User: The target is a DUF1878 domain-containing protein from Peptostreptococcaceae.

Target sequence: MCGIDIDIMRKFDFIEFRQDLLFRNTGLDRVLFEYEITRKQYEDLKDLMNNYEVLISKNEEVNHNQFEQDIYNIVIQQSGNTYFVESLVLEFYKQEMYKEVFTSLYAHMDKRKFRSSNFNK

Starting minibinder: MSELERLIERLERPASRLRDAIANDPDIDVERAERILGQELALIYRVARALGDAEAAERYRAARQALIDNPPSPALREYYREVLQPEIDEIDND

Predicted structure:
Amino acid sequence: MCGIDIDIMRKFDFIEFRQDLLFRNTGLDRVLFEYEITRKQYEDLKDLMNNYEVLISKNEEVNHNQFEQDIYNIVIQQSGNTYFVESLVLEFYKQEMYKEVFTSLYAHMDKRKFRSSNFNK
Amino acid sequence: MSELERLIERLERPASRLRDAIANDPDIDVERAERILGQELALIYRVARALGDAEAAERYRAARQALIDNPPSPALREYYREVLQPEIDEIDND
Repeated sequence: MCGIDIDIMRKFDFIEFRQDLLFRNTGLDRVLFEYEITRKQYEDLKDLMNNYEVLISKNEEVNHNQFEQDIYNIVIQQSGNTYFVESLVLEFYKQEMYKEVFTSLYAHMDKRKFRSSNFNK
Repeated sequence: MSELERLIERLERPASRLRDAIANDPDIDVERAERILGQELALIYRVARALGDAEAAERYRAARQALIDNPPSPALREYYREVLQPEIDEIDND
């Protein structure tokens, strides 16, 4: 008999994923750890990012609000959390992943690239 | 031999790796590592208890209790008392 339910194995997979994040320890991995993203959610997020990158490459219009709603539909425990989405997209960008999503929908967030000279450093 | 013993061995390998990293890896985020370790020990305890292995259950309960009683940092003390202890209490009340 199986003896061990599927929920226990799902929890073990989550714990193993969090160990992977811990040891790899990139900025992206820390976002995934902090917001308790499962392995399946991460794979679904990558699929979503790829789909948006394809739309952008075809010069199809993409909508910022719809993009964030699509993220929330994958990670329902973070629904409405714009900080999470902004952190995720930025960390993908820093990893050279899905860069067109950041430049098309979030480029305004990197004010250090657009800062004029004078200010406080 | 049993599925239980193989599952416990499988679960225990990551915990051993975490303990070694906490002790020896200067770049490890100790706070995150300790949170994962607590989660692993709770899961192993739940499995051992559900399958009736009283010796394994007591070993892993004791390991978690030691972390709760002697936390490595103030931040982990708060985490252990607010998260891990209630989890242990829930398992014990089954």

Expert: Nothing here is measured in a lab: the structures are predicted, and each effect is judged from the modelled interface.

User: The first variant makes the binder mutations Glu40→Ser and Val47→Trp in helix 2. Glu40 rests against target Ile15 and hydrogen-bonds to target Gln19, while Val47 touches target Ile8. Does it bind less well than the starting design?

Expert: Yes, it is predicted to bind less well, so the starting design remains the incumbent. Ser40 only grazes its two partners, while Trp47 spreads over target Ile8, Met9 and Phe12. Serine may be too short or tryptophan too bulky, but their effects cannot be separated.

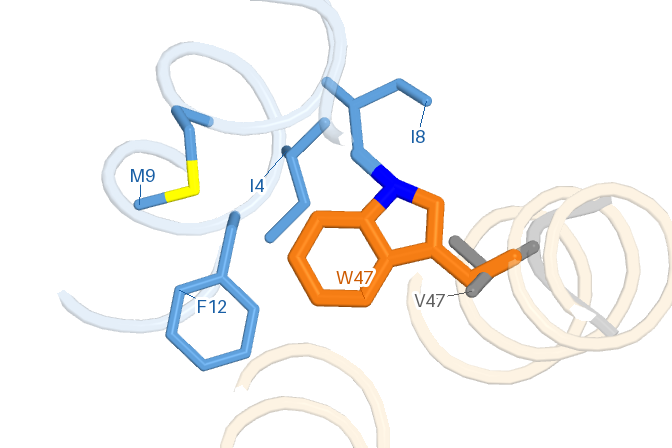
Val47→Trp near target Ile4, Ile8, Met9 and Phe12, with the old side chain gray, the new one orange and target residues blue. Each close-up shows one of several predicted models, with close polar atoms joined by dashes; the discussion ignores those that don't recur across predictions.

User: Binder Asp27, in a loop, just brushes target Asn25. Does Asp27→Glu improve binding?

Expert: No, predicted binding is neither better nor worse, and the incumbent stays. Glu27 finds no lasting partner, although binder Gln39 gains a hydrogen bond to target Arg18. Exchanging one acid for another at the edge of the interface probably matters little.

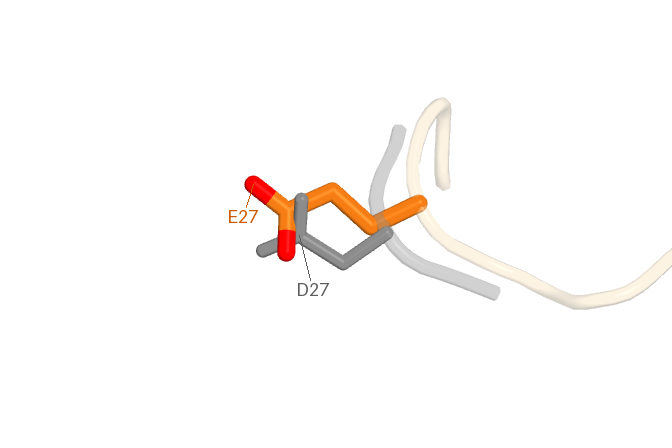
Asp27→Glu, with no target residue near enough to draw.

User: Binder Ala21, in helix 1, sits against target Phe23. Is Ala21→Lys worse at binding than the incumbent?

Expert: Yes, it is predicted to be worse, so alanine stays. Lys21 still meets Phe23, but binder Arg10 loses contact with target Phe12. A long, charged side chain may suit this aromatic patch less well than a methyl group does.

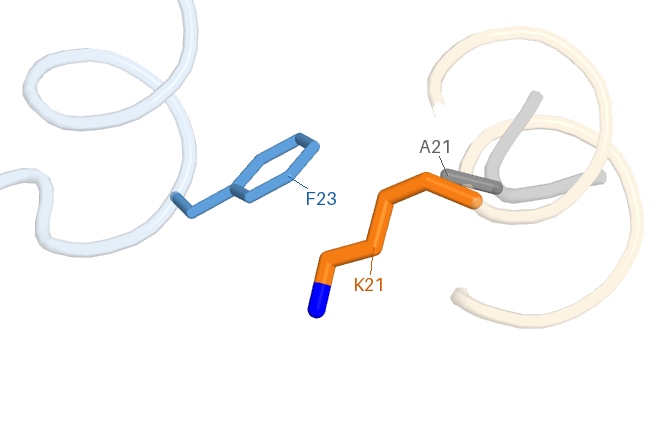
Ala21→Lys beside target Phe23.

User: Binder Leu18, in helix 1, lies against target Gln19 and Phe23. How does Leu18→Trp affect recognition of the target?

Expert: Predicted recognition suffers badly, and the mutation is dropped. The model cannot place the binder reliably, so there are no new contacts to read. The likeliest explanation is that an indole ring overfills a space that fits leucine.

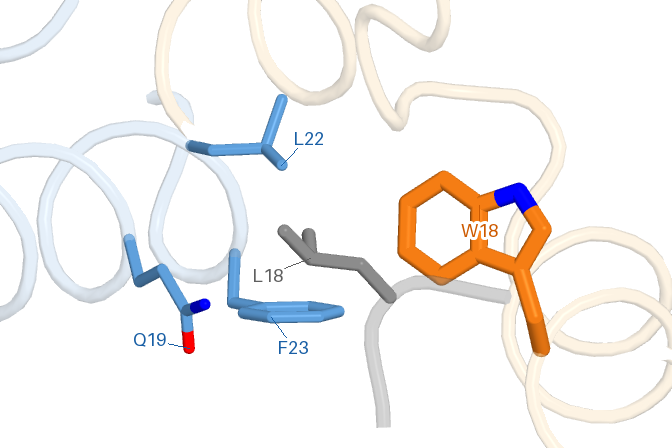
Leu18→Trp laid onto the earlier design's pose, near target Gln19, Leu22 and Phe23.

User: Next come Ala21→Leu and Arg32→Leu. Ala21 touches target Phe23, while Arg32, in helix 2, leans on target Leu22 and Phe33 and hydrogen-bonds to target Asn25. Does this variant bind less well?

Expert: Yes, far less well in the prediction, and neither mutation is kept. No dependable binding arrangement emerges. Crowding at position 21, the loss of arginine's polar contact, or both could be responsible.

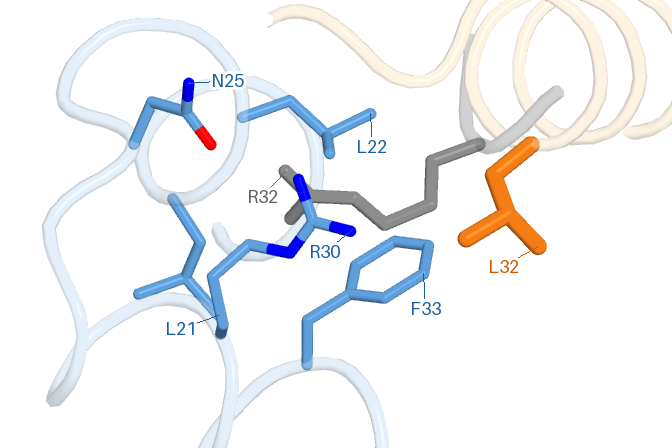
Arg32→Leu near target Leu21, Leu22, Asn25, Arg30 and Phe33.

User: Binder Arg35, in helix 2, has no stable contact with the target. Is Arg35→Gln an improvement?

Expert: Yes, a predicted improvement, and it becomes the incumbent. Gln35 lightly touches target Phe33, and binder Gln39 gains a hydrogen bond to target Arg18. That bond also appears with Asp27→Glu without helping, so the benefit may instead come from removing a positive charge near Arg18.

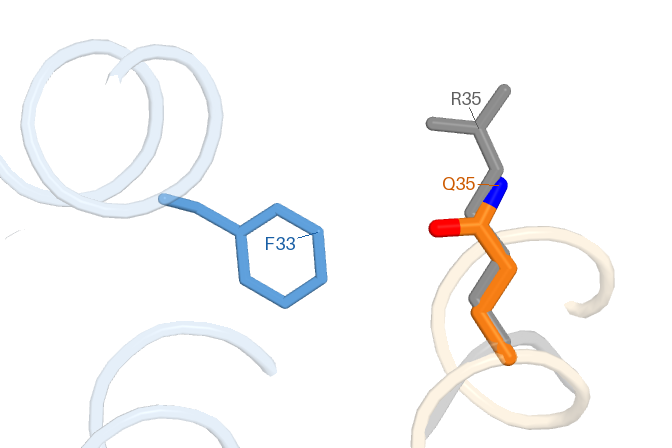
Arg35→Gln beside target Phe33.

User: Binder Tyr79 and Glu82, in helix 4, have no consistent target partners. Is the variant with Tyr79→Phe and Glu82→Arg worse than the incumbent?

Expert: No, it is predicted to bind better, and both mutations join Gln35 in the incumbent. Arg82 forms a salt bridge with target Glu36, Phe79 grazes target Arg18 and Glu36, and binder Gln35 now hydrogen-bonds to that arginine. Reversing the charge plausibly draws helix 4 into the interface, though phenylalanine may contribute too.

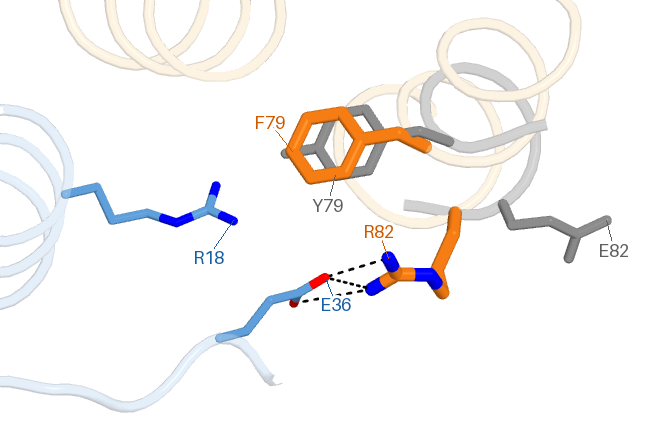
Tyr79→Phe and Glu82→Arg near target Arg18 and Glu36, with the old binder laid onto the new pose.

User: Binder Arg46, in helix 2, now forms a salt bridge with target Asp7 and touches target Ile8, but lies near the like-charged target Lys11. Asp94, at the binder's tail, has no partner. What do Arg46→Glu and Asp94→Ser do to recognition?

Expert: Predicted recognition is essentially the same, so the incumbent stands. Glu46 lies along target Lys11 and forms a salt bridge with it, Ser94 stays free, and binder Glu3 meets target Met1. Position 46 appears to trade one salt bridge for another.

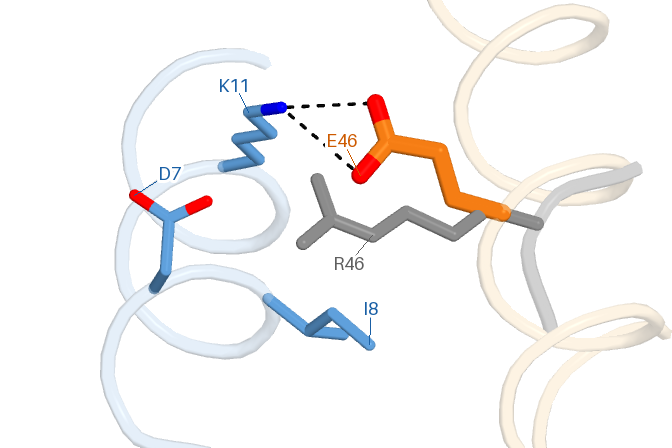
Arg46→Glu near target Asp7, Ile8 and Lys11.

User: In binder helix 1, Leu4 makes no regular contact, while Leu18 rests on target Gln19 and Phe23. Does the variant with Leu4→Met and Leu18→Val bind less well?

Expert: No, it is expected to bind just as well, though it does not replace the incumbent. Met4 skims target Asp5 and Ile8, and Val18 keeps both of leucine's partners. Position 18 seems to accept a smaller aliphatic side chain much more readily than a large aromatic one.

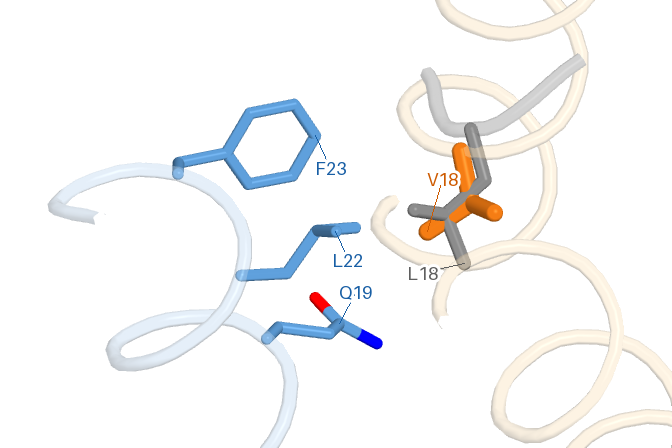
Leu18→Val near target Gln19, Leu22 and Phe23.

User: Now take Leu18→Thr with Gln39→Tyr. Leu18 contacts target Gln19 and Phe23, while Gln39, in helix 2, touches target Ile15 and hydrogen-bonds to target Arg18. Does binding improve?

Expert: No, the prediction is a regression, and the variant is set aside. Thr18 and the backbone of binder Pro14 hydrogen-bond to target Gln19, but position 18 no longer covers target Phe23. Tyr39 lies on target Phe14 and Ile15 without the Arg18 bond. Binder Leu7 leaves target Phe12, and binder Arg10 and Arg82 lose their salt bridges to target Glu16 and Glu36, respectively. Threonine is about the size of the tolerated valine, so its polarity may be the problem, but tyrosine could equally be responsible.

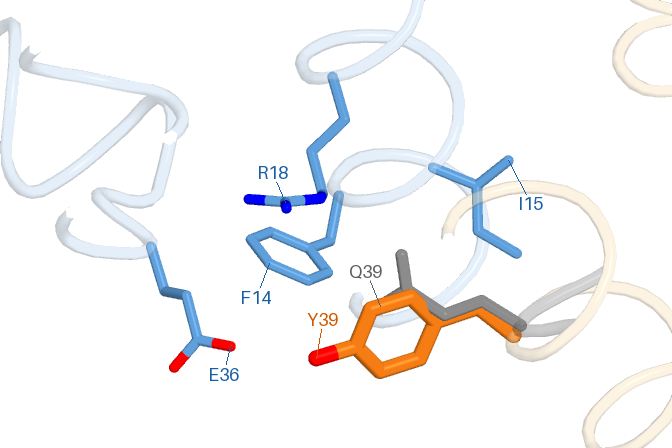
Gln39→Tyr near target Phe14, Ile15, Arg18 and Glu36.

User: Leu18→Asp changes only that leucine against target Gln19 and Phe23. Is it worse than the incumbent?

Expert: Yes, predicted binding is far worse, so leucine stays. The model finds no trustworthy placement for the binder. Burying a carboxylate beside Phe23 would probably strip away its water without supplying a compensating charge.

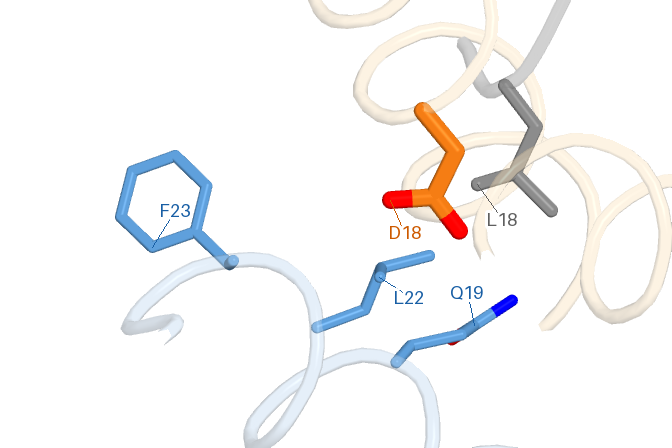
Leu18→Asp near target Gln19, Leu22 and Phe23.

User: Binder Arg46 pairs with target Asp7, and binder Arg82 with target Glu36. What is the effect of Arg46→Glu with Arg82→Glu on recognition?

Expert: Recognition is predicted to suffer, and both arginines stay. Glu46 touches target Ile8 and pairs with target Lys11, while Glu82 has no stable partner. Since Arg46→Glu is tolerated alongside Asp94→Ser, losing the bridge to Glu36 is the likelier cause.

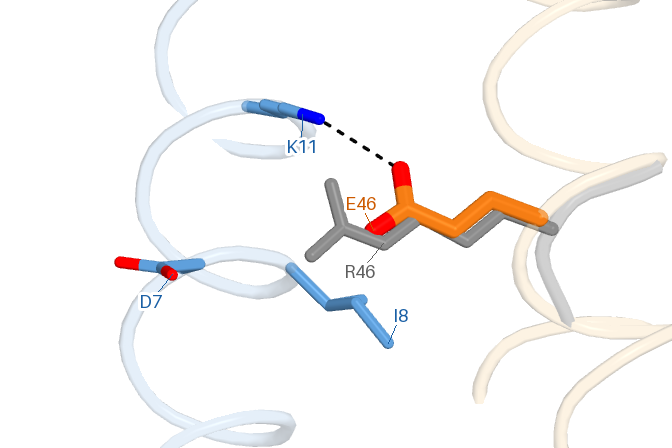
Arg46→Glu beside target Asp7, Ile8 and Lys11.

User: Binder Arg32 now rests on target Phe33 and the like-charged target Arg30, while Arg46 contacts target Asp7 and Ile8. Does the variant with Arg32→Thr and Arg46→Asp bind less well?

Expert: Yes, much less well in the model, so the incumbent holds. Thr32 touches target Leu22 and Phe33, but Asp46 engages nothing. The hydrogen bonds from binder Gln35 and Gln39 to target Arg18 vanish, as does the bridge from binder Arg82 to target Glu36. Aspartate may be too short to reach target Lys11 as glutamate does, although threonine's share of the loss is unknown.

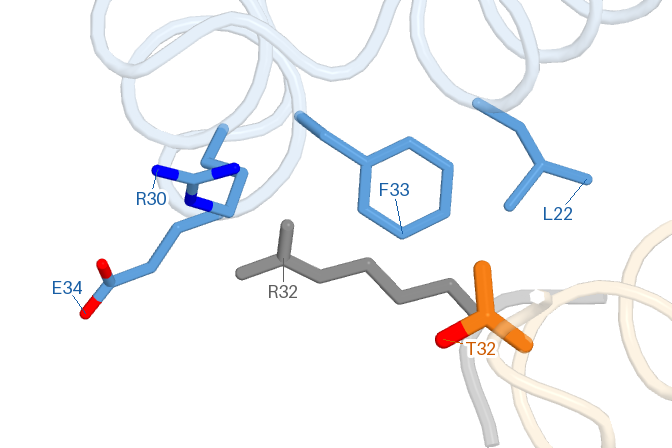
Arg32→Thr near target Leu22, Arg30, Phe33 and Glu34.

User: Arg82→Met replaces the binder's salt-bridge partner for target Glu36. Is it an improvement?

Expert: No, it is a large predicted regression, and Arg82 is retained. Met82 makes no lasting contact, which suggests that a long side chain is not enough without the positive charge. The contacts do not explain why this fares worse than the double mutation containing Glu82.

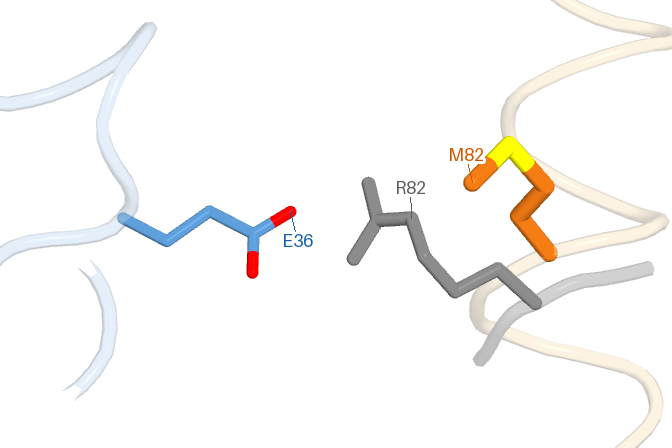
Arg82→Met beside target Glu36.

User: Binder Leu7, in helix 1, nestles against target Met9 and Phe12. Is Leu7→Phe worse at binding?

Expert: No, the two are comparable in the prediction, and leucine stays. Phe7 contacts target Ile4 and Met9, apparently exchanging one part of this hydrophobic patch for another.

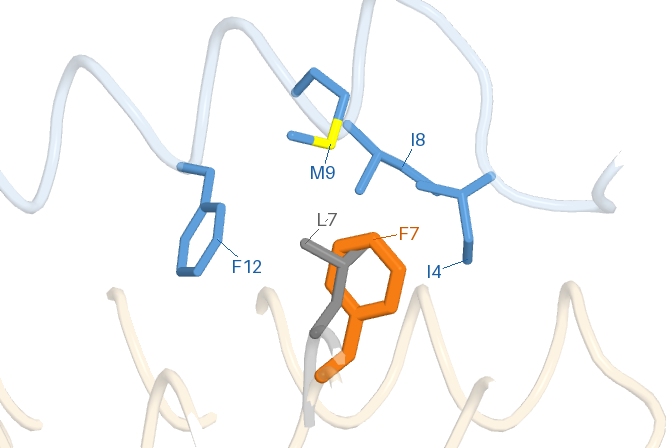
Leu7→Phe near target Ile4, Ile8, Met9 and Phe12.

User: Consider Arg32→Asp, Gln35→Arg and Gln39→Lys. Arg32 lies against target Arg30 and Phe33, both glutamines hydrogen-bond to target Arg18, and Gln39 also touches target Ile15. How does recognition change?

Expert: Modelled recognition looks essentially the same, leaving the incumbent in place. Asp32 forms a salt bridge with target Arg30 and touches target Leu22 and Phe33. Arg35 has no partner, and Lys39 only grazes target Ile15. Elsewhere, binder Leu11 meets target Glu16, binder Arg17 pairs with target Asp20, and binder Leu18 reaches target Leu22. Binder Arg10 leaves target Phe12, and binder Ile28 leaves target Leu22 and Phe23. The new charge pairs may offset the lost contacts.

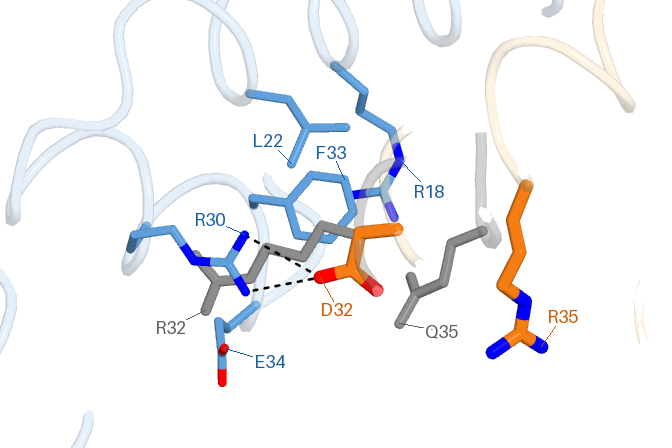
Arg32→Asp and Gln35→Arg near target Arg18, Leu22, Arg30, Phe33 and Glu34.

User: Binder Leu11, in helix 1, touches target Phe12. Ile28, in a loop, covers target Leu22 and Phe23, and Ile36, in helix 2, sits among target Arg18, Gln19, Leu22 and Phe33. Does the variant with Leu11→Gln, Ile28→Glu and Ile36→Leu bind less well?

Expert: Yes, predicted binding falls sharply, and none is kept. The binder settles in a different orientation, with Gln11 hydrogen-bonding to target Gln19, Glu28 unengaged, and Leu36 against target Leu22, Arg30 and Phe33. Making two hydrophobic contacts polar while reshaping a third probably undermines the original fit, but no single mutation can be blamed.

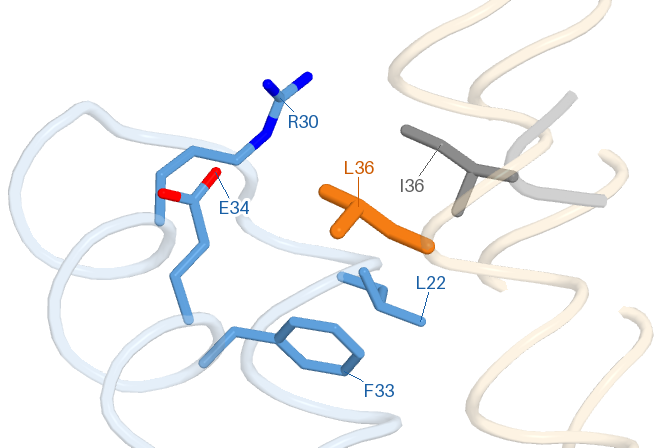
Ile36→Leu near target Leu22, Arg30, Phe33 and Glu34, with the old binder laid onto the new pose.

User: Binder Leu4 has no regular target partner. Does Leu4→Gln improve binding?

Expert: No, computed binding is neither better nor worse, so the incumbent remains. Gln4 is also unengaged. The backbone of binder Pro14 gains a hydrogen bond to target Gln19 as binder Glu40 loses its own. Binder Leu7 leaves target Phe12, and binder Arg10 parts from target Glu16. These particular contacts seem able to rearrange at little cost.

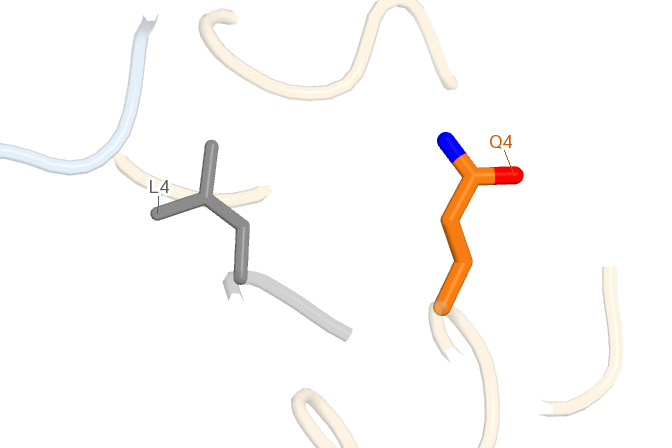
Leu4→Gln with the old binder laid onto the new pose and no target residue near enough to draw.

User: Binder Glu3, Arg64 and Glu90, in helices 1, 3 and 4, all lack stable target contacts. Is the variant with Glu3→Met, Arg64→Leu and Glu90→Arg worse than the incumbent?

Expert: No, it is predicted to be better, and it becomes the incumbent. None of the new side chains holds onto the target, although binder Gln35 now settles against target Phe33. The contacts do not clearly explain the gain or show which mutation matters.

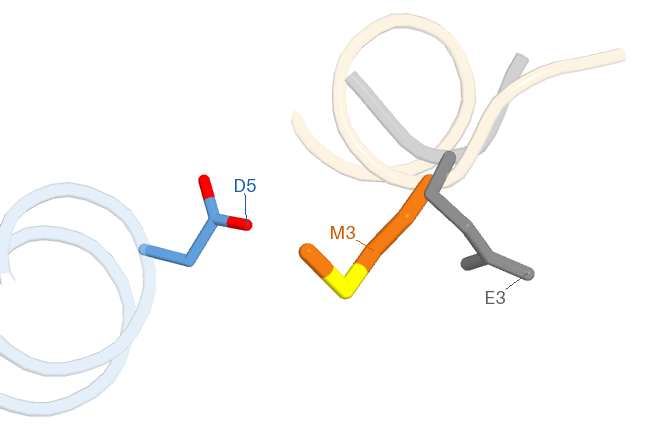
Glu3→Met near target Asp5.

User: Which design is best overall?

Expert: That last incumbent is best, carrying Glu3→Met, Arg35→Gln, Arg64→Leu, Tyr79→Phe, Glu82→Arg and Glu90→Arg. It is predicted to bind far better than the starting design, and its interface is modelled with confidence.

Final sequence: MSMLERLIERLERPASRLRDAIANDPDIDVERAEQILGQELALIYRVARALGDAEAAERYRAALQALIDNPPSPALREFYRRVLQPEIDRIDND

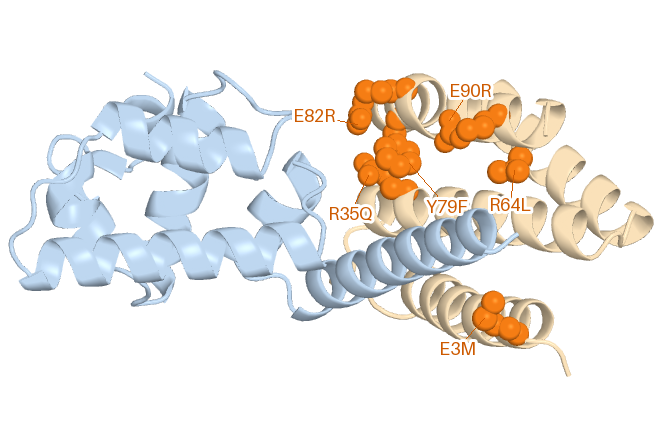
The final complex, with the target pale blue, the binder pale orange and side chains that differ from the start as orange spheres.

User: What does this target want from a binder?

Expert: The predictions favor a hydrophobic strip along binder helices 1 and 2, which all three improvements leave intact. Binder Leu7, Leu11, Leu43 and Val47 cover the patch formed by target Ile8, Met9, Phe12 and Ile15. Binder Leu18, Ala21, Ile28 and Ile36 cover the region around target Gln19, Leu22, Phe23 and Phe33. Position 18 suits leucine or valine, position 21 does best with alanine among the residues tried, and position 7 accepts leucine or phenylalanine.

Around that strip, they favor matched polar groups, most clearly binder Arg82 opposite target Glu36. Binder Gln35 and Gln39 hydrogen-bond to target Arg18, and binder Glu40 to target Gln19, though some variants lose these bonds without a net cost. Binder position 46 can use arginine to reach target Asp7 or glutamate to reach target Lys11. The final model also pairs binder Arg10 with target Glu16 and binder Glu87 with target Lys11, but no mutation tests either directly.

The predictions argue against tryptophan or aspartate at binder position 18, lysine at 21, and removing the positive charge at 82. More tentatively, because the mutations come in combinations, they disfavor making positions 11 and 28 polar or putting short side chains at 40 and 46.